The target was an acylglycerol kinase family protein from an unclassified Arthrobacter, or possibly one domain of it. Its site took in the N-terminal loop, one face of a helix, several largely hydrophobic strand residues and a more polar stretch near the C-terminus.

Target sequence: MTTPHRFDTITIIFNPNSTGDAPTLAQELSDELVPALPGTEIRLQPTEHAGHAVDLAQKAASAPNALIVSVSGDGGYNEVVNGVMASGSDDAVCAVLAAGNANDHSRVIGRKPLA

The starting binder was a nanobody: QVQLQESGGGLVQAGGSLRLSCAASGSIFRIILAGWYRQAPGKEREQVAGISSSGNTIYADSVKGRFTISRDNDTVYLQMNSLKPEDTAVYYCAALVLTLGPPPRLDLYWGQGTQVTVSS

Co-folded model of the target and the binder:
Amino acid sequence: MTTPHRFDTITIIFNPNSTGDAPTLAQELSDELVPALPGTEIRLQPTEHAGHAVDLAQKAASAPNALIVSVSGDGGYNEVVNGVMASGSDDAVCAVLAAGNANDHSRVIGRKPLA
Amino acid sequence: QVQLQESGGGLVQAGGSLRLSCAASGSIFRIILAGWYRQAPGKEREQVAGISSSGNTIYADSVKGRFTISRDNDTVYLQMNSLKPEDTAVYYCAALVLTLGPPPRLDLYWGQGTQVTVSS
């Protein structure tokens, strides 16, 4: 398990109506990665309602070598994990970028790649 | 290539402290997200703590207030205070690492793990 896991697509899922800093952090992550990774498809993907992150993550995880980043608190990341698991993908990885000053976090930065 | 190497594990009495280190080495790189995970025998691997390039942190409820994650450019640390027997596990670091050589890449790396044993 020491072989690095490369990503061809990165989808950054965030709630644009969050009362915290999630939209700003999502944009900053995209601004850091897009110029650095010209060969990687990077999507900044807002949610539109509760539960939408599940669908977005499930679809994103179907791409080969996908990384799905939730910029969220607990609820948003749980949706992303559920969506990735529902996709059945062997190689998708999800991670969380914590958002909000008052968030009480029990989170996964990344998921162990499915072997 | 980047490699992650954990250190700082060991045997400690309940109530004690340990500091884990995860040193990244290799080509020119930047750690975008990093974290500590643990796996006890017979249990699934769980996240303990995480830290972003901007310094945002996250903790599992079971360690909040006792553990502190921190980083410098090449190293990620986990300060573990008030250790309990249930903290006994192999601790792994993981990082999303951006390498800027040709071609530039973002990769997920895992360390090989360090044992933490907390005796009562």

Residues are numbered sequentially along each chain, not by an antibody scheme. All structures and outcomes here were computed, and none was measured in an experiment.

At the start, the binder's CDR3 lay along the N-terminal loop, where its Leu106 and Leu108 made backbone hydrogen bonds with target Phe7 and His5. Binder Leu96 rested on target Phe7 and Leu67, and Arg30 in CDR1 formed a salt bridge with Glu32 on the target helix. CDR2 and several framework residues met the C-terminal stretch.

The first variant, S54Y in CDR2, was predicted to boost binding. Serine had only grazed target Leu25, whereas tyrosine lay against target Leu25, Leu29 and Leu97 and hydrogen bonded to target Glu32. A ring with a polar tip probably suited this leucine patch with an acid at its edge. Elsewhere, binder Trp110 gained a backbone hydrogen bond to target Thr2, while binder Ile32 and Leu33 lost their packing on target Glu32 and Ile109, respectively. This variant became the current lead.

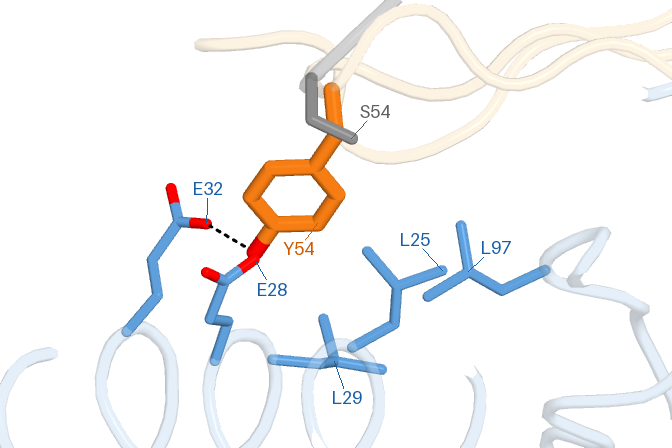
S54Y is shown with target Leu25, Glu28, Leu29, Glu32 and Leu97, with the old side chain gray, the new one orange and the target residues blue. Only one of the repeated predictions is pictured each time, with dashes for its possible hydrogen bonds; the discussion ignores those that don't recur across predictions.

L98F, in CDR3, was predicted to diminish binding sharply. The leucine had nestled against target Ala36 and Leu37 at the end of the helix, and with phenylalanine the binder could not be placed reliably. Both side chains are hydrophobic, so the size or shape of the ring may have been the problem.

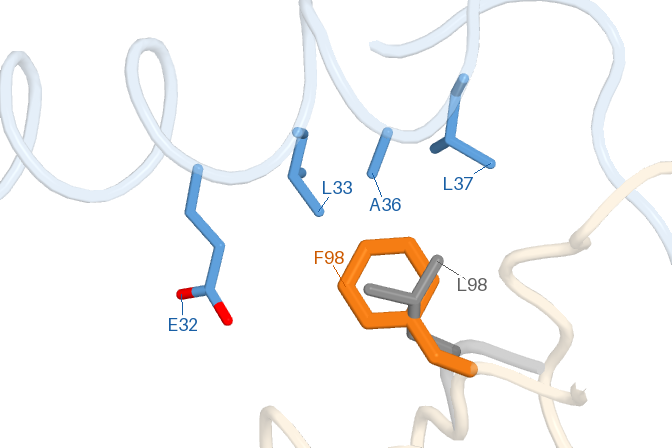
L98F is overlaid on the earlier design's pose beside target Glu32, Leu33, Ala36 and Leu37.

The swap Y54H was predicted to be harmful. Histidine gave up tyrosine's leucine contacts and hydrogen bond, and only brushed target Glu28 and Glu32. Its smaller, more polar ring was presumably a poorer cover for the patch. New contacts from binder Gln47 and Ile58 did not compensate, and Tyr54 stayed in the current lead.

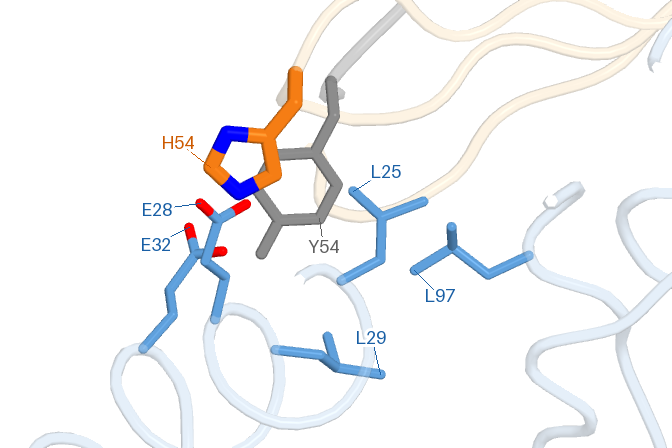
Y54H is shown with target Leu25, Glu28, Leu29, Glu32 and Leu97.

Together, L33R, Y54S and L108N were predicted to be very harmful, and no dependable pose emerged. In the current lead, Leu33 touched target Leu97, Tyr54 covered the leucine patch, and Leu108 sat against target Phe7, Val93 and Pro113. All three hydrophobic contacts were handed to charged or polar side chains, a likely cause of the loss, though no single swap could be blamed.

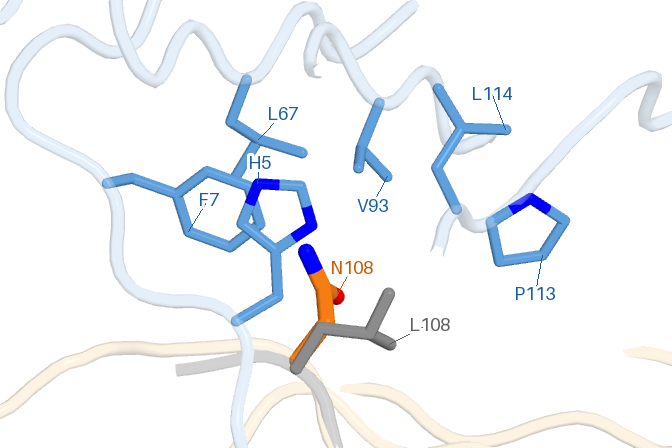
L108N is overlaid on the earlier design's pose among target His5, Phe7, Leu67, Val93, Pro113 and Leu114.

At the end of CDR3, Y109M was predicted to diminish binding. Both side chains packed against target Pro4, so the contacts did not explain the difference. Aromatic rings often stack well on proline, which may have favored the tyrosine that the current lead retained.

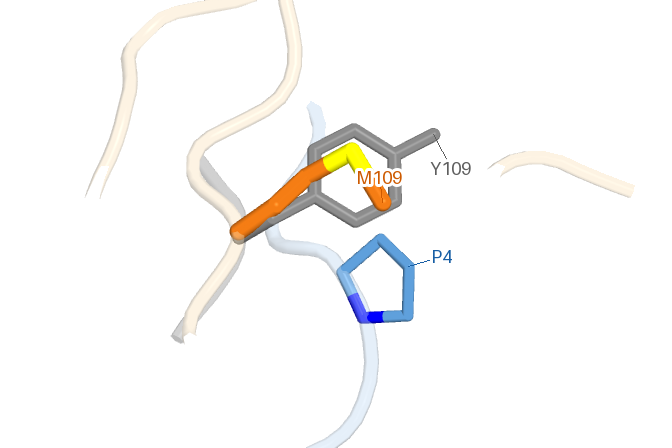
Y109M is shown beside target Pro4.

A variant combining R30S, L96S and D107I was predicted to diminish binding greatly. Binder Arg30 had supplied the salt bridge to target Glu32, and binder Leu96 the packing on target Phe7 and Leu67. Binder Asp107 had lain against target Pro4 and Arg6, hydrogen bonding to the latter's backbone. The variant had no reliable pose, plausibly because it gave up a charge pair, a hydrophobic contact and a hydrogen bond at once.

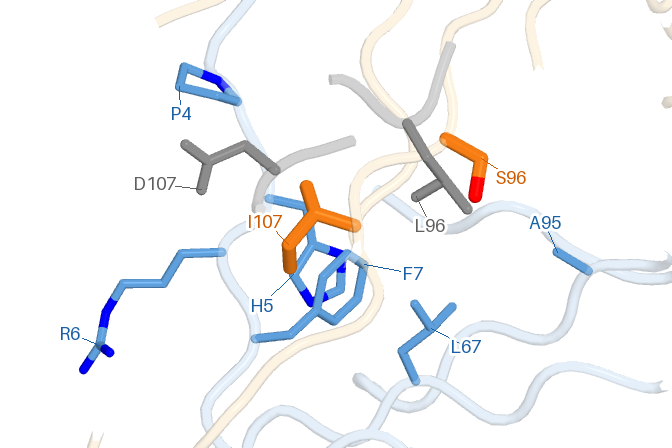
D107I and L96S are overlaid on the earlier design's pose near target Pro4, Arg6, Phe7 and Leu67.

Y54S, D107N and L108N came next and were predicted to do serious harm, leaving the binder's position uncertain. Serine had already proved less favorable than tyrosine at binder position 54, and Asn108 put a polar amide where leucine had met target Phe7 and Val93. The effect of neutralizing binder Asp107 beside target Arg6 could not be separated from these changes.

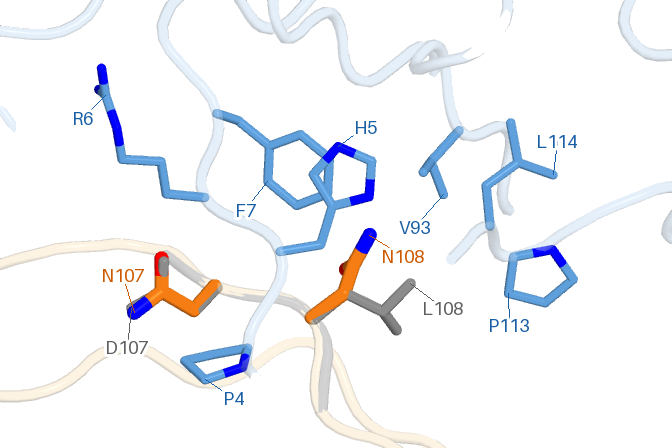
L108N and D107N are overlaid on the earlier design's pose near target Pro4, His5, Arg6, Phe7 and Val93.

On its own, L33E in CDR1 was predicted to be strongly harmful. The leucine had leaned on Leu97 in a target strand, and the glutamate variant yielded no trustworthy complex. Burying a charge against a hydrocarbon side chain is costly, which could also have counted against arginine at this position earlier. The current lead still carried only S54Y.

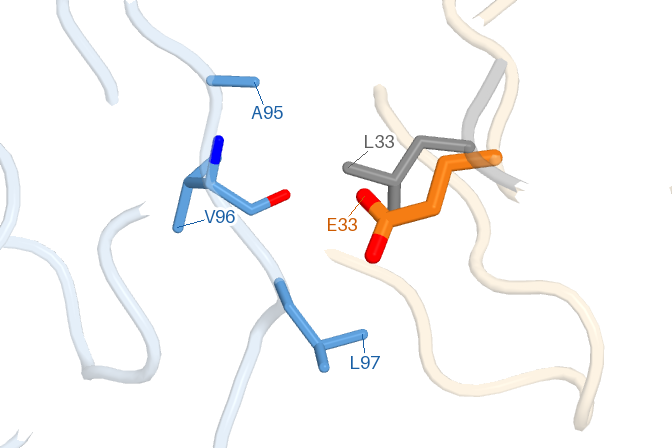
L33E is overlaid on the earlier design's pose beside target Ala95, Val96 and Leu97.

The CDR3 swap R105G was predicted to be helpful. Binder Arg105 had pressed against target Arg6, bringing two positive charges together, while glycine made only glancing contact with target Arg6 and Leu37. Target Arg6 now formed a salt bridge with binder Asp107 and a hydrogen bond with the backbone of binder Pro103, and binder Leu98 reached target Leu33. Relief of repulsion, perhaps with added backbone freedom, seemed to let the loop settle. R105G joined S54Y in the current lead.

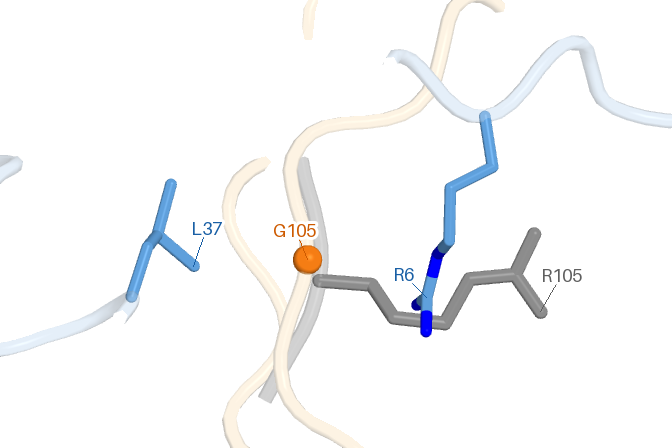
R105G is shown with target Arg6 and Leu37.

The combination of Y59D, P103T and L108V was predicted to diminish binding severely. Binder residue 59 went from skimming target His105 to skimming target Asp104, and binder Thr103 lacked proline's backbone hydrogen bond to target Arg6. Binder Val108 touched target Ile109, in place of leucine's packing on target Phe7, Val93 and Leu114 and its backbone bond to target His5. As the pose shifted, binder Leu96 and Leu106 also lost their contacts with target Phe7. The combined swaps appeared to loosen CDR3 from the N-terminal loop, and none was kept.

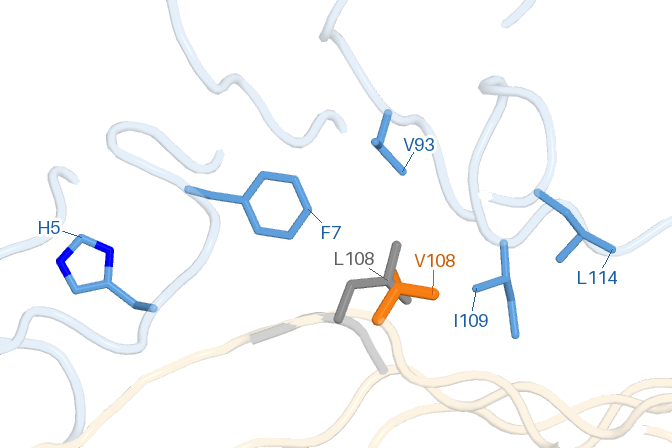
L108V is shown with target His5, Phe7, Val93, Ile109 and Leu114.

In CDR2, N56T was predicted to be highly harmful. Asparagine had packed against target Leu97 and Ala98 and hydrogen bonded to the backbone of the latter. The variant adopted a different pose, with threonine against target Asp21, Thr24 and Leu25 and hydrogen bonded to target Glu28. The shorter, branched side chain probably could not reproduce a backbone contact that helped locate CDR2.

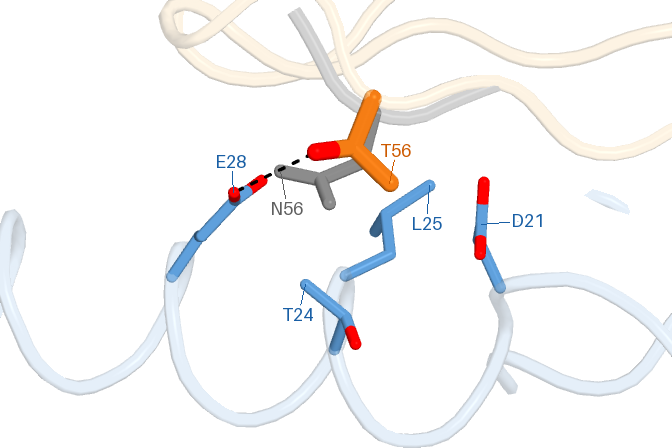
N56T is shown with the old binder overlaid on the new pose, near target Asp21, Thr24, Leu25 and Glu28.

The nearby swap S52T was predicted to diminish binding drastically. Serine had sat against target Leu97, and with threonine no convincing pose was found. Threonine adds just one methyl group, suggesting that there was little spare room here or that CDR2 tolerated branching poorly.

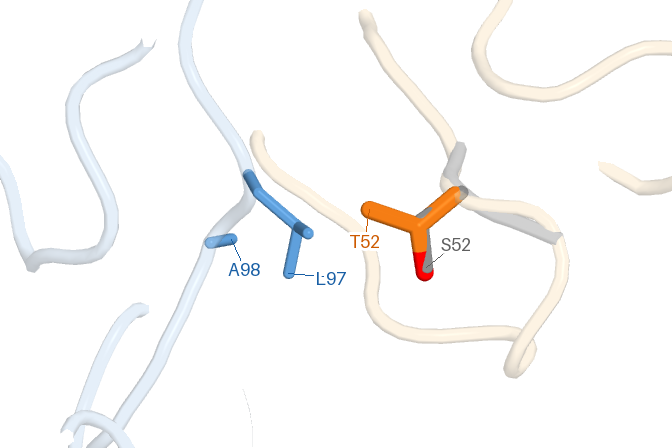
S52T is overlaid on the earlier design's pose beside target Leu97 and Ala98.

G105L was predicted to do great harm. Glycine had scarcely touched target Arg6 and Leu37, yet the leucine variant could not be positioned with confidence. Since leucine is also uncharged, avoiding repulsion could not be the whole story at this position. The loop may have benefited from glycine's size or flexibility, and accommodated a pliable arginine more easily than a branched leucine.

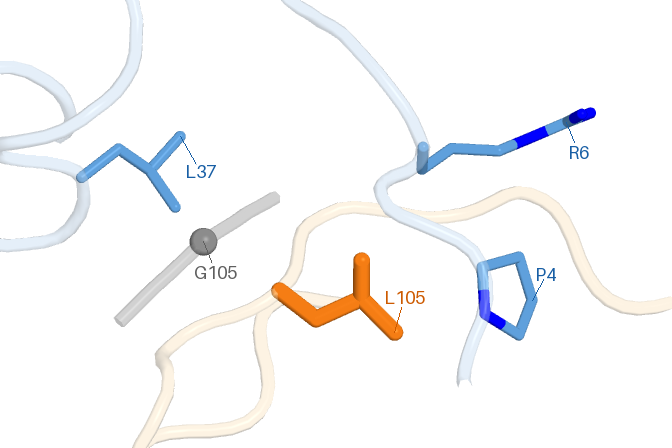
G105L is shown with target Pro4, Arg6 and Leu37.

A variant carrying I58F, T99D and D107N was predicted to boost binding. In CDR2, Ile58 had touched target Val96 and His105, whereas Phe58 spread across target His105, Ser106 and Arg107. In CDR3, Asp99 lost threonine's hydrogen bond to target Arg6 and had no steady partner, while Asn107 stayed against that arginine without the salt bridge or the contact with target Pro4.

The pose also shifted. Binder Asn56 gained a hydrogen bond to the backbone of target Gly100, and binder Leu98 and Leu106 added contacts with the helix, while binder Tyr54 let go of target Glu32 and Leu97. The broad phenylalanine ring may have helped offset the lost polar contacts, but no swap could be credited alone. All three entered the current lead.

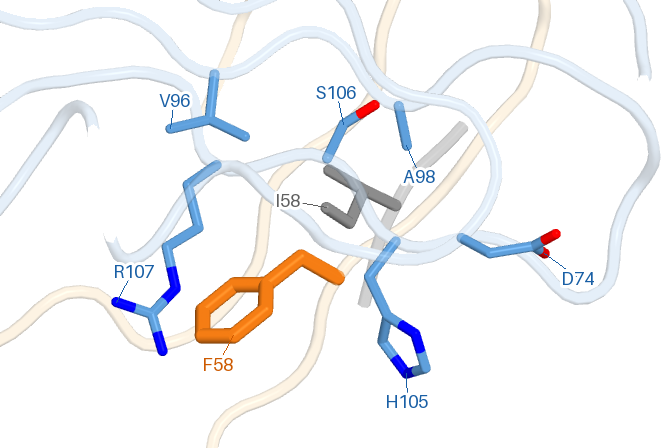
I58F is shown with target Val96, Ala98, His105, Ser106 and Arg107.

The swap F58N was predicted to be harmful. Asparagine held on to target His105 but not Ser106 or Arg107. The pose shifted, restoring the contacts of binder Tyr54 with target Glu32 and Leu97 but breaking the bond from binder Asn56 to target Gly100. This supported a large nonpolar side chain at binder position 58, without proving phenylalanine better than isoleucine.

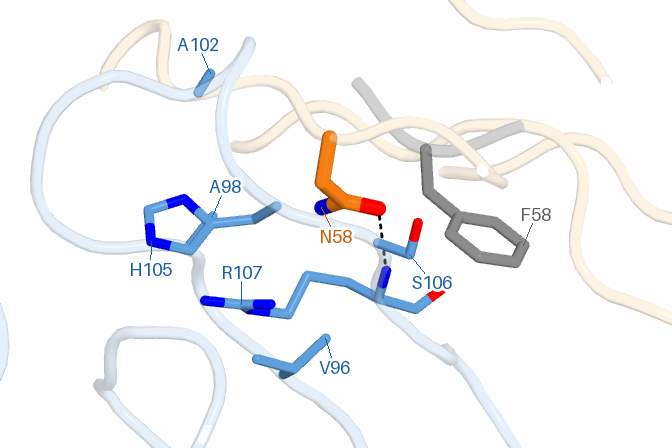
F58N is shown with target Val96, Ala98, Ala102, His105, Ser106 and Arg107.

Y59F was predicted to be harmless, leaving binding about the same. Neither side chain made steady contact with the target, so the hydroxyl group apparently mattered little. The current lead kept Tyr59.

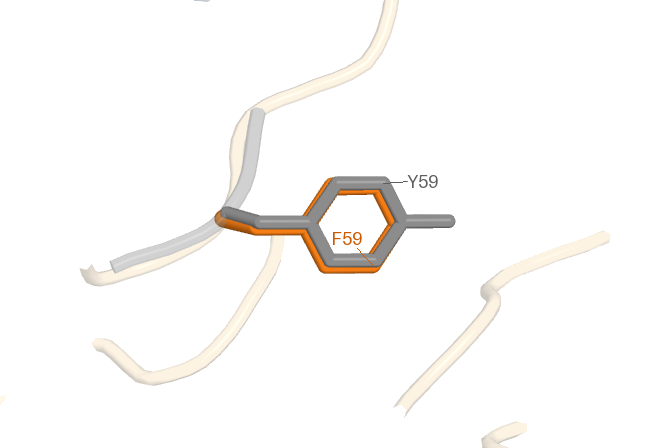
Y59F is shown with no target residue close enough to be drawn.

The best design overall carried S54Y, I58F, T99D, R105G and D107N. It was predicted to bind far better than the starting nanobody, and its interface was modelled with confidence.

Final sequence: QVQLQESGGGLVQAGGSLRLSCAASGSIFRIILAGWYRQAPGKEREQVAGISSYGNTFYADSVKGRFTISRDNDTVYLQMNSLKPEDTAVYYCAALVLDLGPPPGLNLYWGQGTQVTVSS

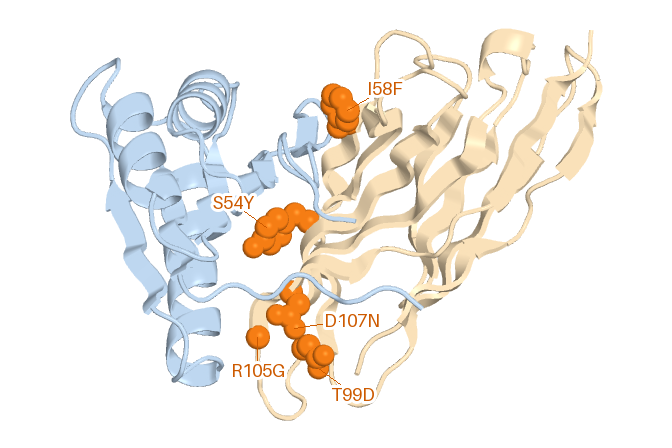
The whole final complex is shown with the target pale blue, the binder pale orange and the side chains that differ from the start as orange spheres.

Taken together, the predictions favored a binder whose CDR3 followed the target's N-terminal loop and laid leucines on the adjoining hydrophobic surface. Binder Leu96 and Leu106 met target Leu67, and binder Leu98 fitted against the helix. Binder Leu108 covered target Phe7 while pairing with the backbone of target His5. Tyrosine was preferred at binder position 109, against target Pro4, and glycine at binder position 105, near target Arg6.

In the other loops, the predictions favored binder Tyr54 on target Leu25, nonpolar binder Leu33 and small binder Ser52 near target Leu97, and binder Asn56 within reach of the target backbone. They also favored a large nonpolar residue, such as binder Phe58, across target His105 to Arg107. Binder Arg30 retained its salt bridge to target Glu32, although its contribution was never isolated.

The binder changes to avoid, by these predictions, were a charge at position 33, added bulk at 52, 98 or 105, smaller polar residues at 54 or 58, threonine at 56 and methionine at 109. Replacing binder Leu96 or Leu108 also looked risky, though that evidence came only from combined swaps.